# Side-chain changes in a minibinder against a bacterial nucleotidyltransferase domain-containing protein

The target is a bacterial nucleotidyltransferase domain-containing protein.

Target sequence: MTKVDDTLLQEMTDRLVRTFAPEQVILFGSRAWGRPDEGSDVDLYVIVSESSERPLQRARRALACLSGLQVAKDVLVRTRAEAEKFRDVYASLESQVFEKGRVLYERH

Starting binder sequence: NLLRTLLKEMREIPNLEDLKSDRDFYIEQARIQVELKGGSDPKLRKEYEEIKRRLEEVYEEIKREREANQ

Here is the predicted structure of the unmutated complex.
Amino acid sequence: MTKVDDTLLQEMTDRLVRTFAPEQVILFGSRAWGRPDEGSDVDLYVIVSESSERPLQRARRALACLSGLQVAKDVLVRTRAEAEKFRDVYASLESQVFEKGRVLYERH
Amino acid sequence: NLLRTLLKEMREIPNLEDLKSDRDFYIEQARIQVELKGGSDPKLRKEYEEIKRRLEEVYEEIKREREANQ
């Protein structure tokens, strides 16, 4: 199992940026605000401007582009509109991602 | 919530071959995550088996429904 450090996070981010041209890539979950262990997922929230793909297809492409990295991972790819829909909803995933997430990449 | 969204989206995929491919892809992803998180942990293995079971079950439901309408 590959050790999760800033180098690995940068490689994952670079691949997602090349694949999706996103607005943001945000680390969430235990590695952003919790107590991770070696087996903890790398949880990534990817925000794109728009998408013609269904959410399942986006997730498939995201996991495919990260193929070969020996790390437990979970990647969500949402449009800005989809993410903003739940941003102000109490206890939603999106409210926590925006409040407590670690931004790994931001366009501009 | 990801599993519920995935199961709901499966019903919208019109081509059974694509649906089967997506099912197999996500089952394989779940297996890989268990392996990376320590492989032999019974709790993680049980979670994988439940994810696999749910995905296989929904696929077969969809297949039966579509074949019954042929």
């Amino acid at each position: 199992m590959t050790k999760v450090d800033d180098t690995l996070l940068q490689e994952m981010t670079d691949r997602l940026v090349r694949t999706f041209a996103p607005e943001q890539v945000i680390l969430f979950g235990s590695r952003a605000w919790g107590r991770p262990d070696e087996g903890s997922d790398v949880d990534l929230y990817v925000i794109v401007s728009e998408s013609s793909e269904r959410p399942l297809q986006r997730a498939r492409r995201a996991l495919a582009c990260l193929s070969g990295l020996q790390v437990a991972k979970d990647v969500l790819v949402r449009t800005r509109a989809e993410a903003e829909k739940f941003r102000d909803v109490y206890a939603s995933l999106e409210s926590q991602v925006f409040e407590k997430g670690r931004v790994l990449y931001e366009r501009h | 919530n990801l599993l519920r969204t995935l199961l709901k989206e499966m019903r919208e995929i019109p081509n059974l071959e694509d649906l089967k491919s997506d099912r197999d892809f996500y089952i394989e992803q779940a297996r890989i995550q268990v392996e990376l998180k320590g492989g032999s942990d019974p709790k993680l293995r049980k979670e994988y088996e439940e994810i696999k079971r749910r995905l296989e079950e929904v696929y077969e439901e969809i297949k039966r429904e579509r074949e019954a309408n042929q």

All structures and binding outcomes described here are predictions, and none has been tested by experiment.

1. The binder mutations L6Y, Y26K and L36W are together predicted to destabilize the complex. They put an aromatic ring in helix 1, and a positive charge and a bulky indole in helix 2. Neither this variant nor the starting binder can be placed reliably on the target, so contacts offer no explanation. The starting sequence remains the working design.

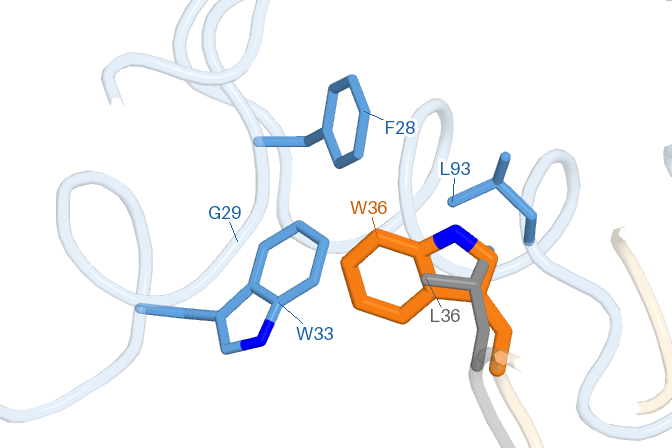
L36W near target F28, W33 and L93, with the old binder overlaid on the new pose, the old side chain gray, the new one orange and target residues blue. In every panel, a dashed line is a polar contact in that particular model; the text follows the consensus of the predictions, so the two can differ.

2. With L36Y alone, predicted binding is weaker. A branched aliphatic side chain in helix 2 becomes a larger phenol, but the binding mode stays uncertain. The binder keeps L36.

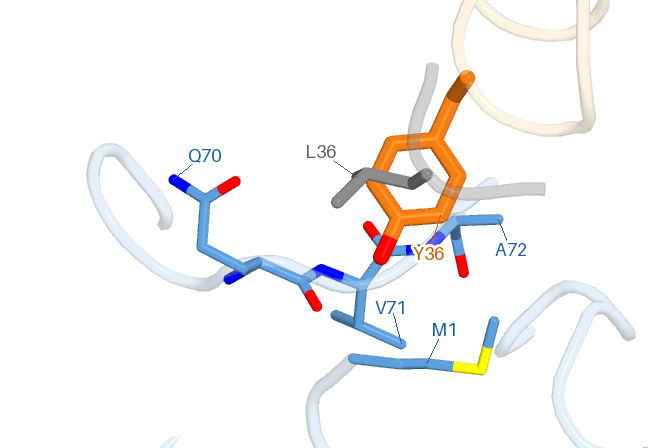
L36Y beside target M1, Q70, V71 and A72.

3. Q29L is expected to reduce affinity. It exchanges a polar amide in helix 2 for a hydrocarbon, with no dependable geometry to show what is lost, and is set aside.

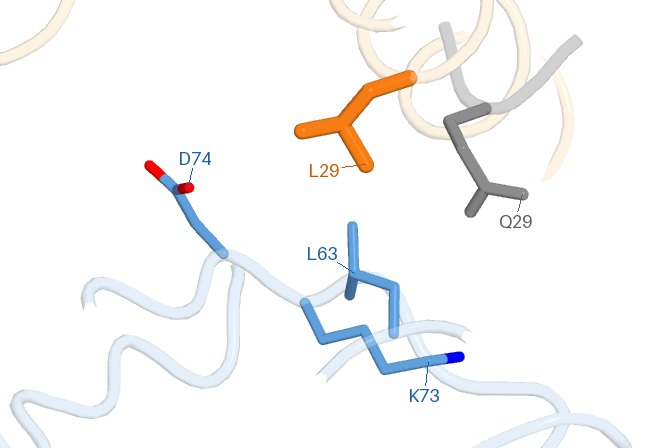
Q29L beside target L63, K73 and D74.

4. With E12W, Q29V and Q33F, the modelled interaction gets weaker. Making these polar positions in helices 1 and 2 hydrophobic does not settle the binder on a site. Their separate effects are unknown, and none is kept.

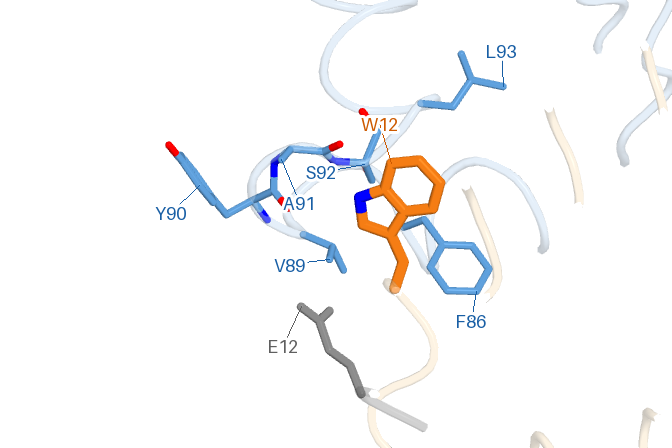
E12W near target F86, Y90 and L93, with the old binder overlaid on the new pose.

5. F25E is predicted to destabilize the complex. Helix 2 gives up an aromatic ring for a carboxylate, which is costly to bury, although the placement is too uncertain to establish that as the cause. The binder retains F25.

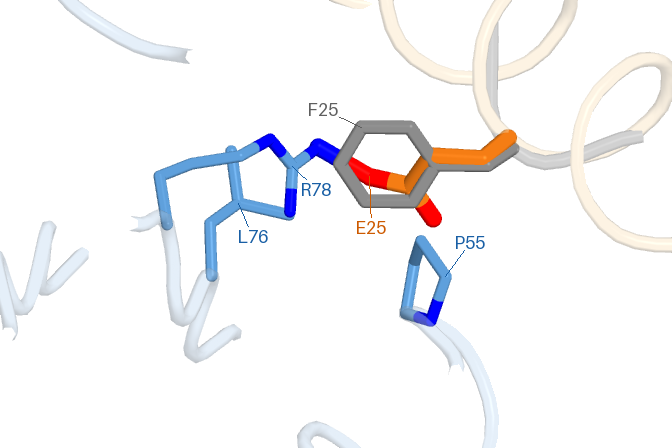
F25E near target P55, L76 and R78, with the old binder overlaid on the new pose.

6. S21Y gives weaker predicted binding. The helix 2 side chain keeps a hydroxyl but grows considerably. No trustworthy contacts account for the result, and the serine stays.

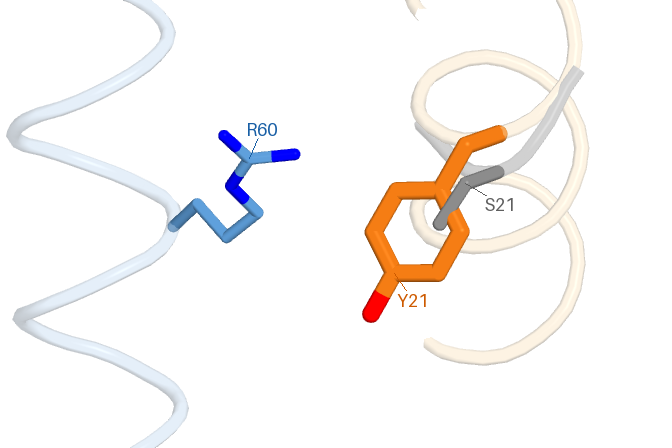
S21Y beside target R60.

7. E9D, F25Y and L36F together are expected to reduce affinity. An acid in helix 1 shortens, while helix 2 gains a hydroxyl and a ring. The binder's position is again unresolved, and the working design is still the starting sequence.

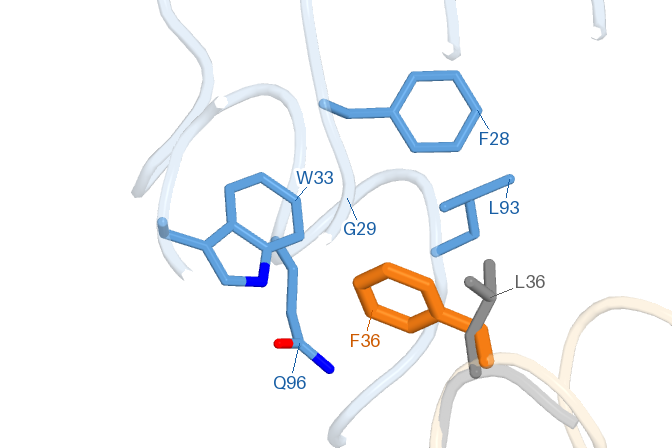
L36F near target F28, W33, L93 and Q96, with the old binder overlaid on the new pose.

8. Q33N is predicted to stabilize the complex. The binder now takes a defined position, with N33 of helix 2 resting against target A72 and hydrogen bonding to the backbone of target K73, a strand residue. Asparagine offers the same amide as glutamine on a chain one methylene shorter, which may hold the helix at a better distance and leave less flexibility to lose on binding. This variant becomes the working design.

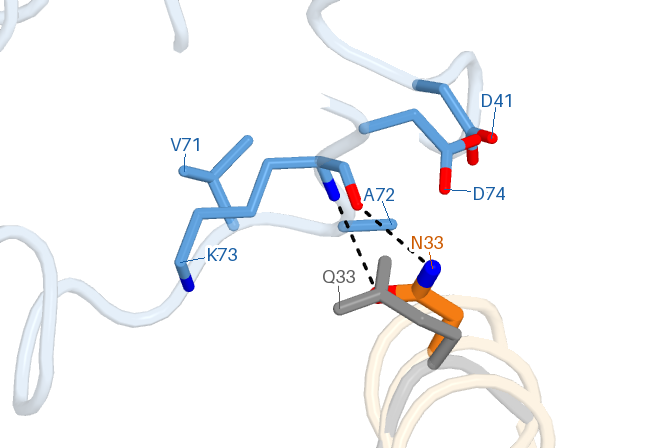
Q33N among target D41, V71, A72, K73 and D74.

9. With I13A, predicted binding is much stronger. In the loop between helices 1 and 2, binder I13 lies against target R54, whereas alanine only grazes it. The gains appear nearby, as binder M10, E12 and P14 come to meet target L56, P55 and R54, respectively. Hydrogen bonds from binder D22 to target Q57 and from binder Y26 to the backbone of target L56 are lost. The branched isoleucine probably acts as a wedge, and removing it lets its neighbors close in. A13 is carried forward.

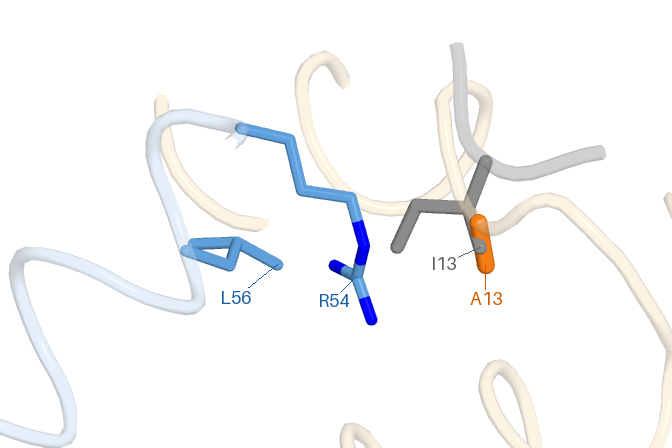
I13A beside target R54 and L56.

10. L6Y, E9L and K37H make the modelled interaction much weaker. Binder Y6 preserves the contact with target L56 and adds hydrogen bonds to target D74 and the V75 backbone. Binder L9 still touches target P55 and L56 but cannot form the glutamate's salt bridge to R78. Binder H37 stays near target G39 but loses both A72 and the salt bridge to D41. The whole binder shifts, parting its M10 from target L56, its Y26 from target R60 and its N33 from the target K73 backbone. The new hydrogen bonds apparently cannot pay for this disruption, though no single mutation can be blamed. All are dropped.

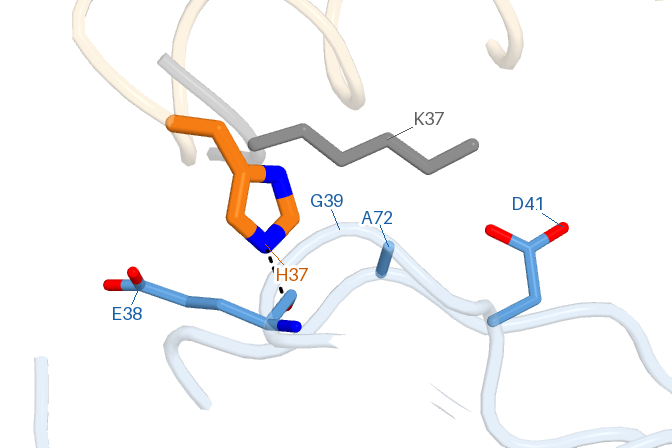
K37H beside target E38, G39, D41 and A72.

11. A13I, D18E and Y26R are predicted to destabilize the complex severely. In the working design, A13 and D18 lightly brush target R54, and Y26 lies against target L56 and R60. The variant has no reliable placement. Renewed bulk in the loop and a positive charge beside target R60 are both plausible causes, and the working design is unchanged.

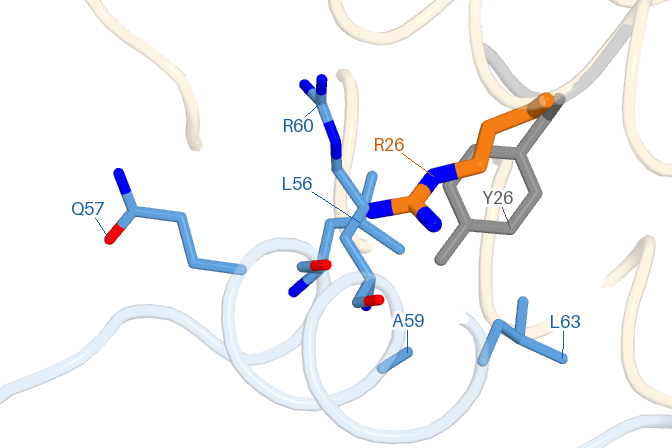
Y26R near target L56, Q57, R60 and L63, with the variant overlaid on the earlier design's pose.

12. F25R is expected to reduce affinity greatly. Binder F25 covers R60 and L63 on a target helix, and with arginine in its place the defined binding mode disappears. A phenyl ring suits both a leucine and the aliphatic stem of an arginine, whereas the new side chain probably repels target R60. Taken with the less interpretable F25E of round 5, this suggests a need for nonpolar surface over either charge. F25 stays.

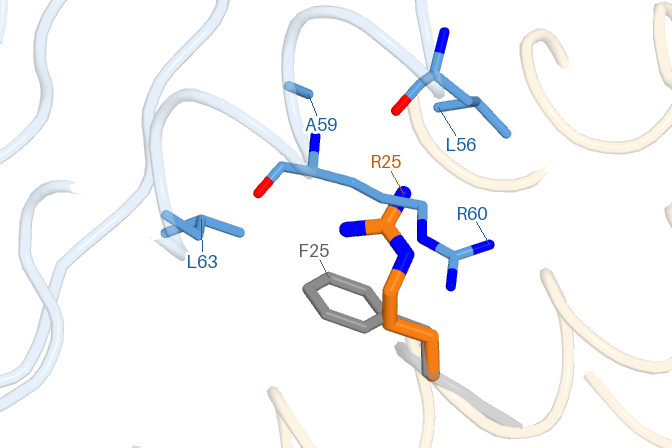
F25R near target L56, A59, R60 and L63, with the variant overlaid on the earlier design's pose.

13. E9L, Y26F and L36I together are expected to enhance affinity. Binder L9 remains against target P55 and L56, giving up the salt bridge to R78. Binder F26 keeps the contacts with target L56 and R60, and binder I36 those with target Q70 and V71. Elsewhere, binder T5 now reaches target L76. Removing a charge and a hydroxyl around target L56 may make that patch easier to bury, but the credit belongs to the set. E9L also appears in round 10, showing that a mutation cannot be judged from one combination. All three enter the working design.

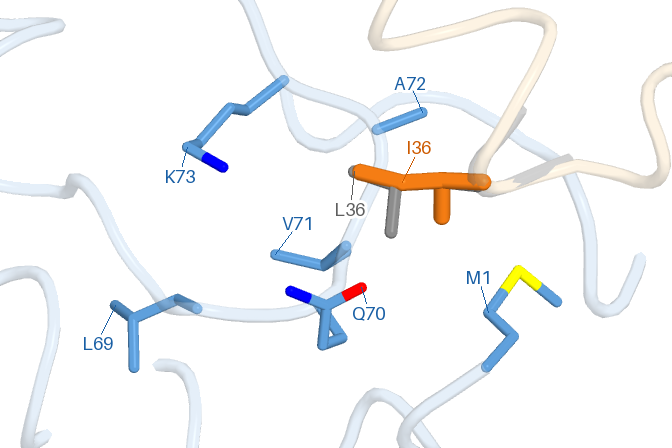
L36I beside target M1, L69, Q70, V71 and A72.

14. With the reversion N33Q, predicted binding is much weaker. Both amides touch target A72 and hydrogen bond to the K73 backbone, so local contacts do not explain the difference. In helix 1, however, binder T5, M10 and E12 separate from target L76, L56 and P55, while binder L6 picks up target L56. The longer side chain seems to make the same bond at the expense of the fit elsewhere, consistent with round 8. N33 is retained.

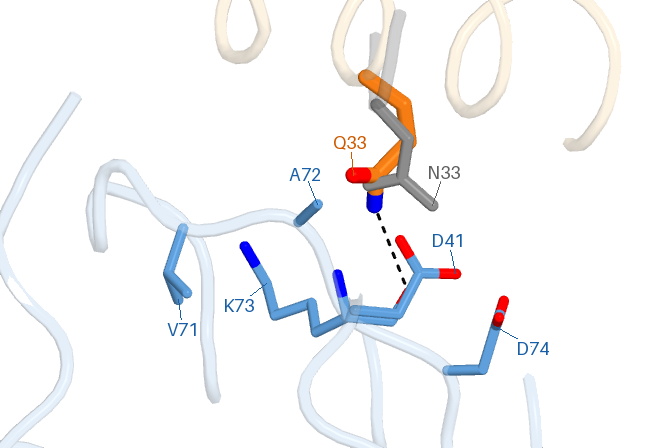
N33Q among target D41, V71, A72, K73 and D74.

15. D18W makes the modelled interaction weaker. Near the start of helix 2, the aspartate only skims target R54. Tryptophan leans on target Q57 instead, and binder E12 loses touch with target P55. The large ring may disturb the seating of the nearby end of helix 1, and it is not adopted.

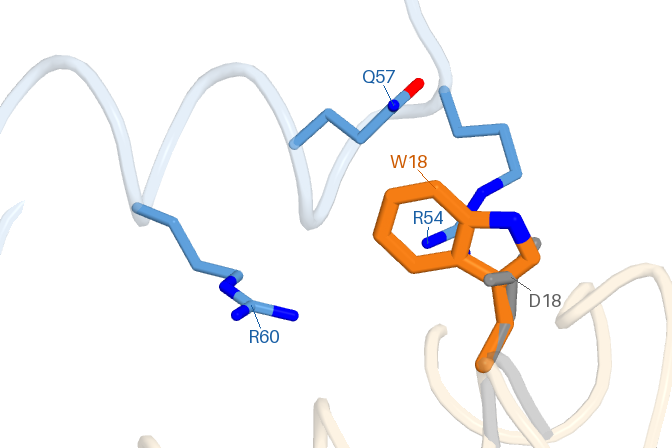
D18W beside target R54, Q57 and R60.

16. Q29W is predicted to destabilize the complex markedly. Tryptophan keeps the glutamine's contact with target L63, reaches target D74 and hydrogen bonds to the target K73 backbone, so the contacts alone do not account for the result. The indole may crowd the region where binder N33 meets the same backbone. Since leucine also fares worse in round 3, loss of the flexible polar amide may matter as well. Q29 stays.

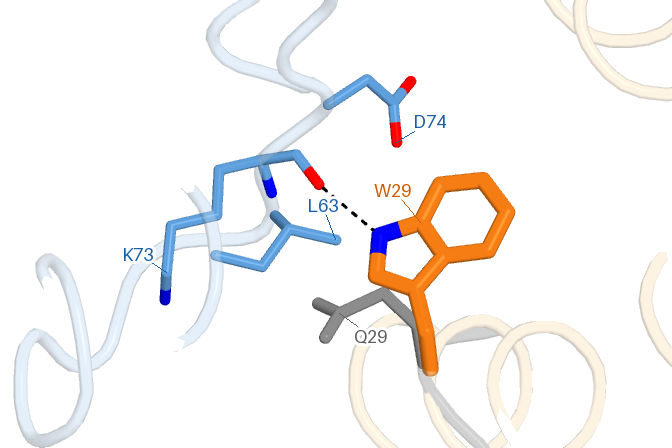
Q29W beside target L63, K73 and D74.

17. With A13F, F26Y and K37T, the modelled interaction gets much weaker. The binder no longer docks in a dependable way. The mutations add bulk where alanine just meets target R54, restore a hydroxyl beside target L56 and R60, and remove the lysine that touches target G39 and A72 and pairs with D41. Earlier designs dock with Y26, so suspicion falls more on the other two changes, although neither is isolated. None is kept.

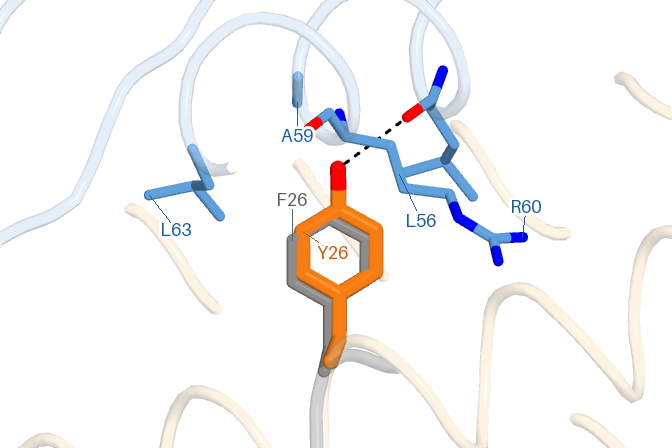
F26Y beside target L56, A59, R60 and L63.

18. L9R, D22N and F25G are expected to reduce affinity sharply. In the working design, L9 covers target P55 and L56, and F25 covers target R60 and L63. Binder D22 forms salt bridges with target R54 and R60, touches L56 and hydrogen bonds to Q57. The variant cannot be positioned with confidence, plausibly because it puts a charge on a nonpolar patch, neutralizes the acid and replaces a ring with helix-weakening glycine. The working design stands.

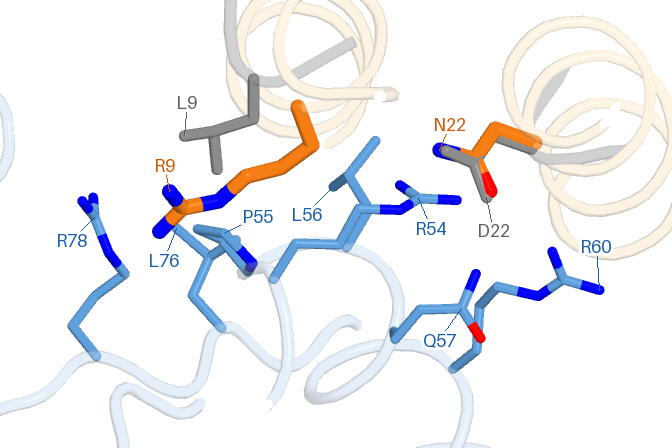
L9R and D22N near target R54, P55, L56, Q57, R60 and R78, with the variant overlaid on the earlier design's pose.

The best design overall is that of round 13, which carries E9L, I13A, Y26F, Q33N and L36I. Its interface is modelled with confidence, and its predicted binding is much stronger than that of the starting binder.

Final binder sequence: NLLRTLLKLMREAPNLEDLKSDRDFFIEQARINVEIKGGSDPKLRKEYEEIKRRLEEVYEEIKREREANQ

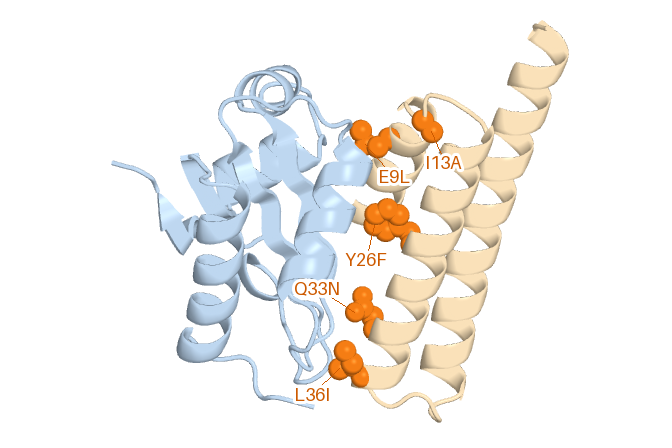
The whole final complex, with the target pale blue, the binder pale orange and side chains that differ from the start as orange spheres.

Against this target, the predictions favor a nonpolar surface over the helix bearing P55, L56, R60 and L63. The binder supplies it through aliphatic L9 and M10 and aromatic F25 and F26, with Q29 also against target L63. At the margins, binder L2 and T5 meet target L76, and binder I36 meets target Q70 and V71. The favored designs flank this surface with complementary polar groups: an acid at binder position 22 for target R54 and R60, a serine at 21 for target R60, and a lysine at 37 for target D41. The acid and the lysine are changed only in combinations, so their individual importance is inferred.

The predictions also favor short side chains at two binder positions, alanine at 13 and asparagine at 33, which appear to let helix 1 lie close while the amide bonds to the target K73 backbone. They disfavor bulk at binder positions 13, 18 and 29, a charge at 25 and a longer amide at 33, even where the replacement keeps or adds contacts of its own.